Researcher: The target is a carrier domain-containing protein from Bacteria candidate phyla: MNKIDPEIFNRLRQLITDLTGNDIEEVIPDADLEEDLGLDLDVDIARLVDQINKEFEIELSEKAVYKELTEEAHATIAELAKLVYDEYELG

The starting nanobody, numbered sequentially along its chain, is: QVQLVESGGGLVQAGASLRLSCAASGSTDILYILDAGWYRQAPGKQRELVAAIDGVKGTTNYADSVKGRFTISRDRAKNMVYLQMNSLKPEDTAVYYCNFLLLGYTENEESWGQGTQVTVSS

The predicted pose of the binder on its target:
């Protein structure tokens, strides 16, 4: 089961909105981080993960996040949110 | 509250095809379908998983008895999930239920449909 707490999802959504300058209405679960939201994962991954770790007080690995996001056909907000939520629940 | 409505069931001959649909209705508080599945229950048997889709990764999985014959798919824009059932057998006769795990704006919600009857005659 892919449970994602809406509070965690909404906080991530706002963070990505602020990071990319897109409208919050564009930061939807199916939005692709690169194609739809304009991130360049090769350039932006370190800043993205650092900001997420600070916001949620978690310890995501930059390399692990990059691998997960680049192994799929689409690197979406939903995929990123699941990674964040799973790490958040571990504490 | 979200209500799921299955459609597309009916009576068909062995070897035929049917397409089931599952739609969420009665609510606008749906951001995303996190997980979706089709289950079936034949008389006197327990409900069993037929097919599932991981809404986050987009991967699918199937019961061995339907693999290669059934295909689960989704329309992300419409919050709809489908089950294409080909080469139907009498053993596929059951009530088919859909199940969603939903990401809402304020809460997750797991919901079940009321079921649609599929009957396959020999």

How does it sit?

Modeller: Every structure and binding outcome here is computed, not measured. The nanobody's L34, D35 and D54 hydrogen-bond to target N2, while V56 rests against a neighboring helix. CDR1 also covers target F9 and P29, CDR3 runs along the N-terminal stretch from M1 to N10, and framework R76 forms a salt bridge with target D30. This is our reference until a design outperforms it.

Researcher: What does D35N+V56D do? D35 in CDR1 touches target M1 and hydrogen-bonds to N2; V56 in CDR2 lies against target N2, E79 and K82.

Modeller: Predicted affinity decreases sharply, and no reliable pose emerges. Aspartate at 56 may repel target E79, while asparagine at 35 replaces a hydrogen-bond-accepting oxygen with a donor.

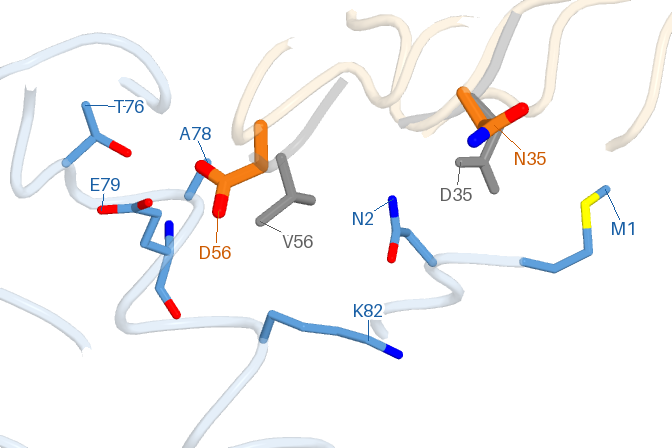
D35N+V56D overlaid on the reference pose near target M1, N2, E79 and K82, with old side chains gray, new ones orange and target residues blue. Each close-up shows one of several predicted models, with close polar atoms joined by dashes; the text goes by what most predictions agree on, which may be fewer bonds.

Researcher: And Y32V+D54Q? Y32 in CDR1 covers target P29, D30 and A78, hydrogen-bonding to D30, and D54 in CDR2 bonds to target N2.

Modeller: The pair is expected to reduce affinity greatly, leaving the placement uncertain. Valine probably cannot replace a ring against target P29, and the longer glutamine may misalign the bond to N2.

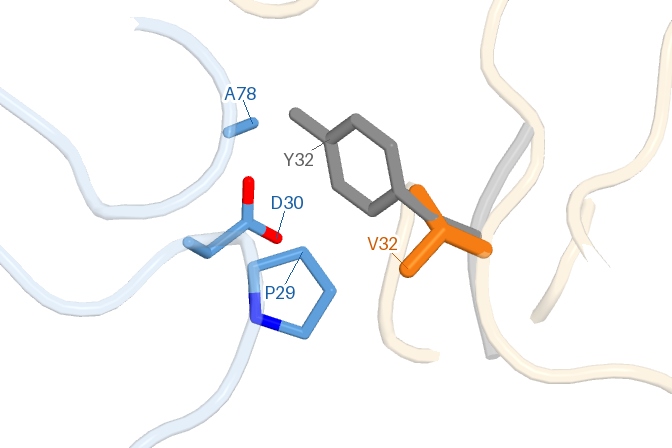
Y32V overlaid on the reference pose beside target P29, D30 and A78.

Researcher: In L31I+L101G, one leucine sits on target F9 from CDR1, the other on target M1 from CDR3.

Modeller: That is computed to be highly unfavorable, with no dependable pose. Isoleucine stays hydrophobic, so I suspect glycine, which removes the side chain against target M1, but the edits are not separated.

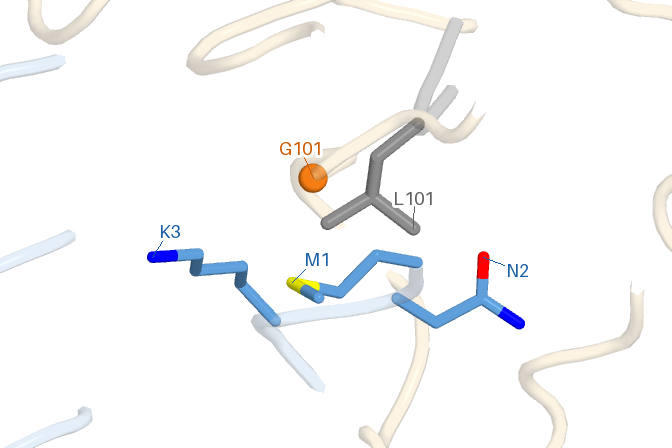
L101G beside target M1, N2 and K3.

Researcher: What about L101R+T106S? Besides L101 on target M1, this alters T106 in CDR3, which only grazes target P6.

Modeller: Predicted binding is greatly reduced, and the complex is poorly defined. Arginine may be a poor fit because it brings positive charge near target K3 and the chain's amino terminus.

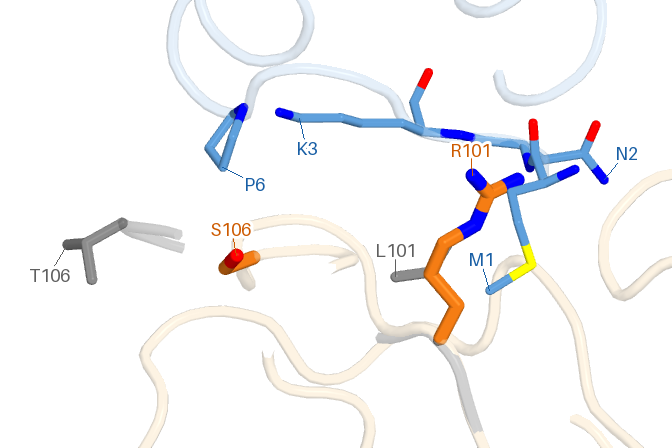
L101R+T106S overlaid on the reference pose near target M1, K3 and P6.

Researcher: Further along CDR3, E107K+N108S changes a glutamate that brushes target P6 and an asparagine bonded to the backbone of target I4.

Modeller: It is predicted to be strongly deleterious, without a trustworthy pose. Serine may be too short to reach that backbone, and the charge reversal could also contribute.

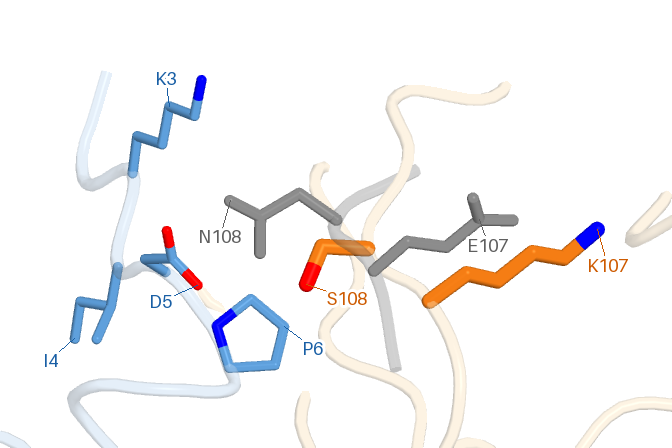
E107K+N108S overlaid on the reference pose along target K3, I4, D5 and P6.

Researcher: How does D35Y+E107W fare? D35 holds target N2, while E107 lies at the edge of target P6.

Modeller: Predicted affinity falls steeply, and no clear binding mode remains. Tyrosine probably crowds the space where aspartate bonds to both the backbone and side chain of target N2. Tryptophan's share is unknown.

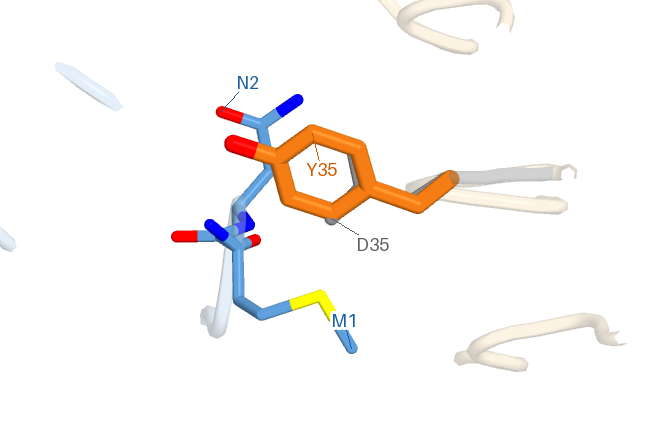
D35Y overlaid on the reference pose beside target M1 and N2.

Researcher: Consider Y32H+L103I. Y32 spans target P29, D30 and A78, and L103 in CDR3 nestles against target P6 and F9.

Modeller: This is computed to be very unfavorable, with the pose unresolved. Histidine keeps a ring, whereas isoleucine branches closer to the backbone and may fit that hydrophobic patch poorly.

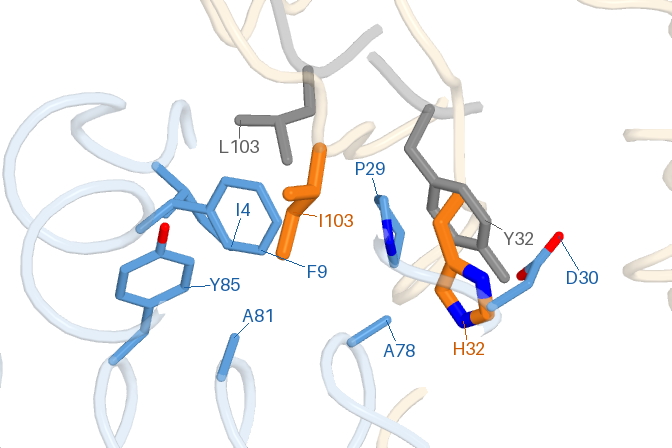
Y32H+L103I near target I4, F9, P29 and D30.

Researcher: What of D35H+V56I, at the aspartate bonded to target N2 and the valine against target N2, E79 and K82?

Modeller: Predicted binding is reduced. I56 keeps valine's contacts and adds target I4, while the nanobody's K57 gains a salt bridge to target E72 and its N108 meets target P6. But H35 makes no stable contact, and neighboring L34 loses its backbone bond and packing with target N2. That loosened grip probably outweighs the gains.

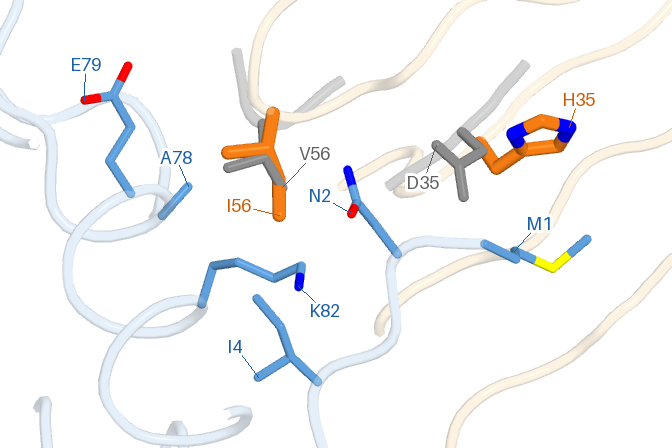
D35H+V56I near target N2, I4, E79 and K82.

Researcher: Y105V+N108H involves two CDR3 hydrogen bonds: from the backbone of Y105 to target N10, and from N108 to the backbone of target I4.

Modeller: A large decrease in affinity is predicted, with no convincing pose. Valine retains the backbone groups, so histidine failing to reproduce the bond to target I4 is a plausible cause, though unproven.

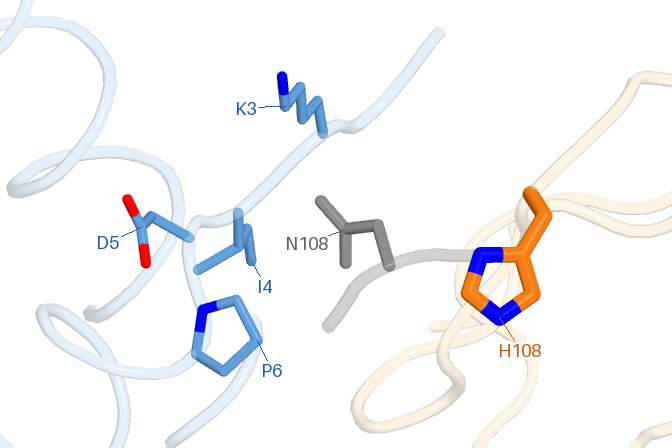
N108H overlaid on the reference pose near target K3, I4 and P6.

Researcher: And L101W+Y105L, where L101 contacts target M1 and Y105 bonds to target N10?

Modeller: These edits are expected to reduce affinity. W101 still touches target M1, and L105 keeps the backbone bond. The nanobody's N108 gains packing with target P6, while its R76 loses packing with target D30. The bulky tryptophan may shift the nanobody, but the contacts give no clear explanation.

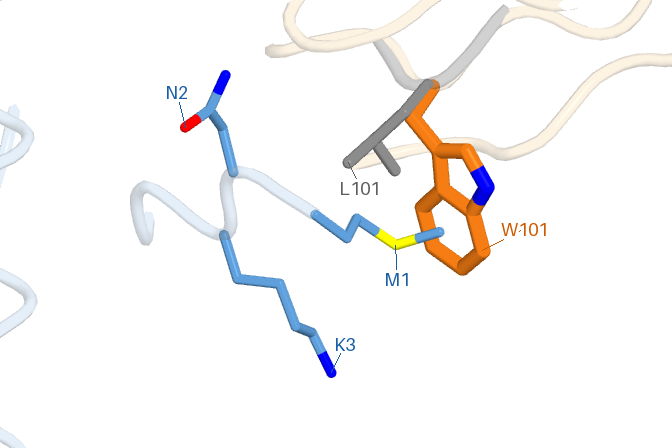
L101W beside target M1, N2 and K3.

Researcher: Y32H+G104L changes the tyrosine over target P29, D30 and A78, and a CDR3 glycine that skims target P6.

Modeller: Predicted binding is improved, making this the reference. H32 touches only target P29, L104 still just skims P6, and Y105 loses its bond to target N10. However, framework R74 gains a salt bridge to target D30, and both L101 and N108 now reach target K3. The smaller ring may make room for R74, or leucine may restrain CDR3; neither edit earns sole credit. The result also casts suspicion on L103I in the earlier pairing.

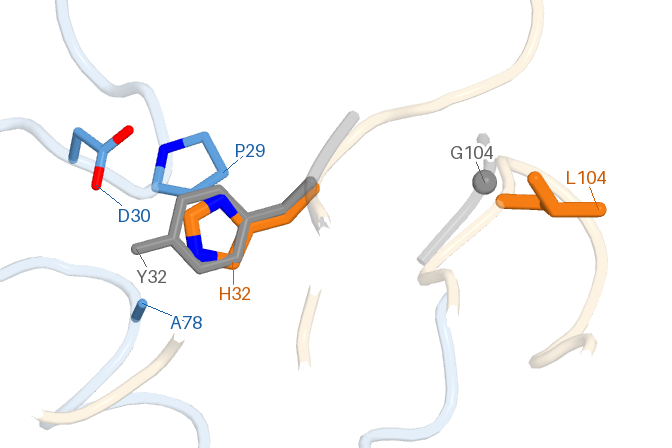
Y32H+G104L, in a view showing target P29, D30 and A78.

Researcher: On that reference, what does V56D+Y105L do? V56 still meets target N2, E79 and K82, while Y105 only brushes target P6 and N10.

Modeller: It is predicted to be severely deleterious, and the pose becomes unreliable. Both designs containing V56D behave this way, consistent with an acid being unwelcome beside target E79.

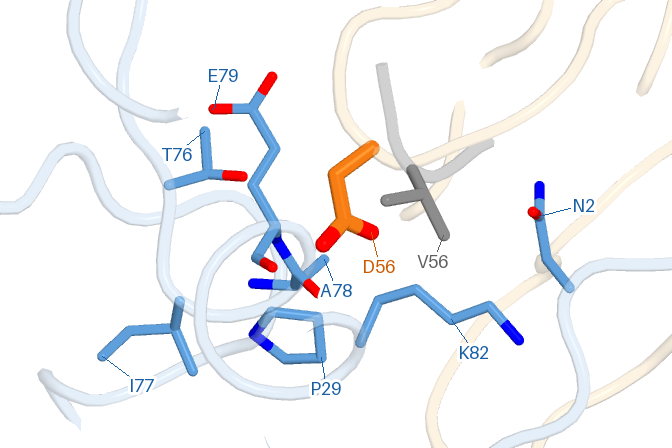
V56D overlaid on the reference pose near target N2, E79 and K82.

Researcher: How about L31I+Y105S, with L31 on target F9 and Y105 at the fringe of target P6 and N10?

Modeller: Predicted affinity increases, and both edits join the reference. I31 keeps target F9 and adds P29, while S105 remains peripheral. Isoleucine's branching may help it span the two rings, and serine sheds bulk that made little contact. Their contributions are not separable, but L101G now looks the likelier cause of the earlier loss.

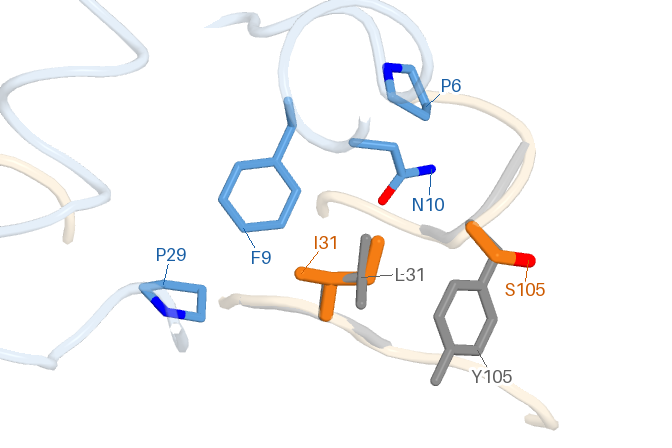
L31I+Y105S near target P6, F9, N10 and P29.

Researcher: K57R+S105N alters two light contacts: K57 in CDR2 with target E72, and S105 with target P6 and N10.

Modeller: Predicted binding is drastically reduced, with no settled pose. Such slight contacts do not explain so large a loss.

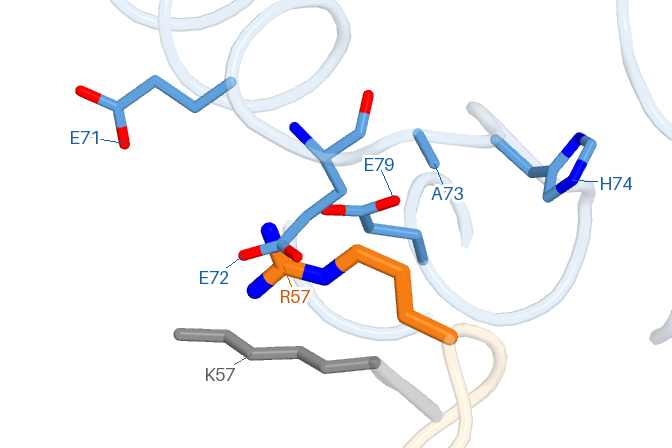
K57R overlaid on the reference pose near target E71, E72 and E79.

Researcher: What about I31Y+G55M? I31 bridges target F9 and P29, and G55 in CDR2 sits lightly by target N2 and A78.

Modeller: The combination is computed to be highly unfavorable, and its placement is doubtful. Tyrosine may overfill the space between the rings, or methionine may crowd a turn suited to glycine.

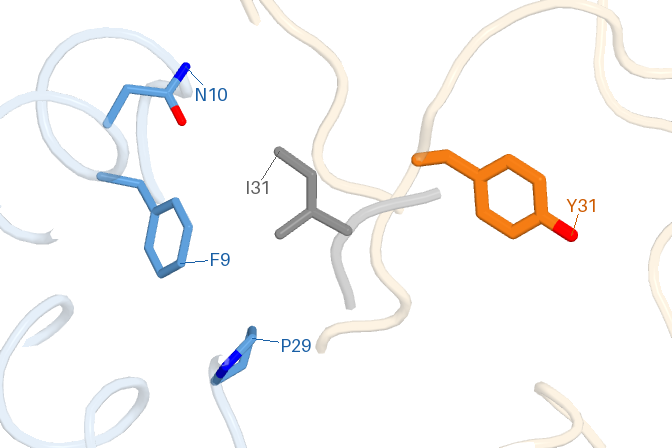
I31Y overlaid on the reference pose near target F9, N10 and P29.

Researcher: And D54K+S105N? D54 hydrogen-bonds to target N2, and S105 grazes target P6 and N10.

Modeller: That is expected to reduce affinity substantially, with no credible pose. Lysine cannot accept a hydrogen bond as aspartate does, although S105N appears in two large losses and may share the blame.

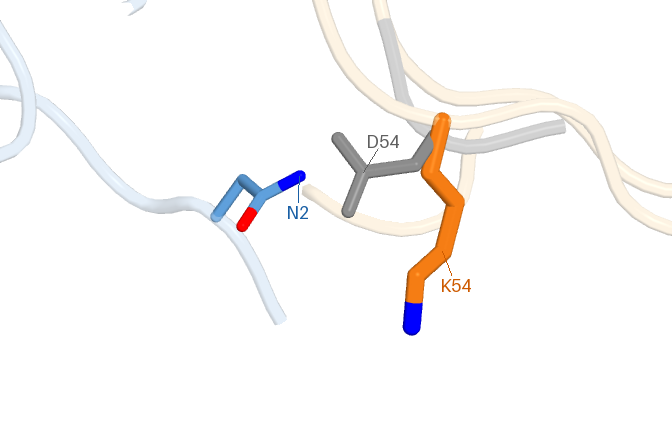
D54K overlaid on the reference pose beside target N2.

Researcher: Which design is best overall?

Modeller: The one carrying L31I+Y32H+G104L+Y105S. Its interface is modelled with confidence, and its predicted binding is greatly improved over the start: QVQLVESGGGLVQAGASLRLSCAASGSTDIIHILDAGWYRQAPGKQRELVAAIDGVKGTTNYADSVKGRFTISRDRAKNMVYLQMNSLKPEDTAVYYCNFLLLLSTENEESWGQGTQVTVSS

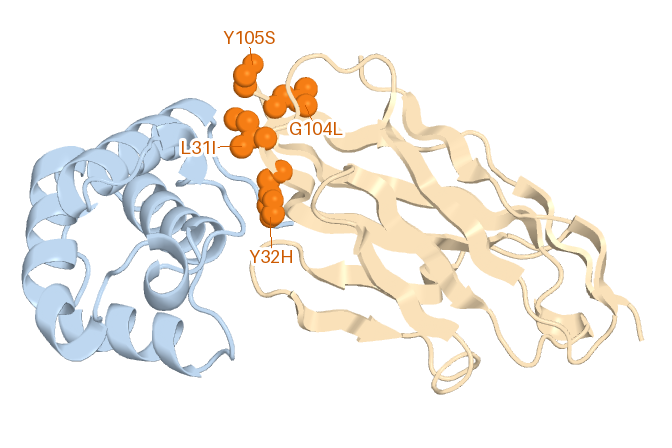
The final complex, with the target pale blue, the nanobody pale orange and side chains that differ from the start as orange spheres.

Researcher: So what does this target want from a binder?

Modeller: The predictions favor hydrogen bonds around target N2, supplied by the backbone of L34 and the short acidic side chains of D35 and D54, with N108 bonding to the backbone of target I4. They favor medium-sized hydrophobic side chains: I31 across target F9 and P29, V56 against E79 and K82, L101 along M1 to K3, and L103 on P6 and F9. Nanobody H32 offers a compact ring to target P29, and framework R74 and R76 pair with target D30. L104 and S105 belong to the best design but make little contact.

Since the edits come in pairs, the cautions are inferences. The predictions argue against replacing the nanobody's D35, D54 or N108, an acid at 56, a large ring at 31, glycine, arginine or tryptophan at 101, and isoleucine at 103.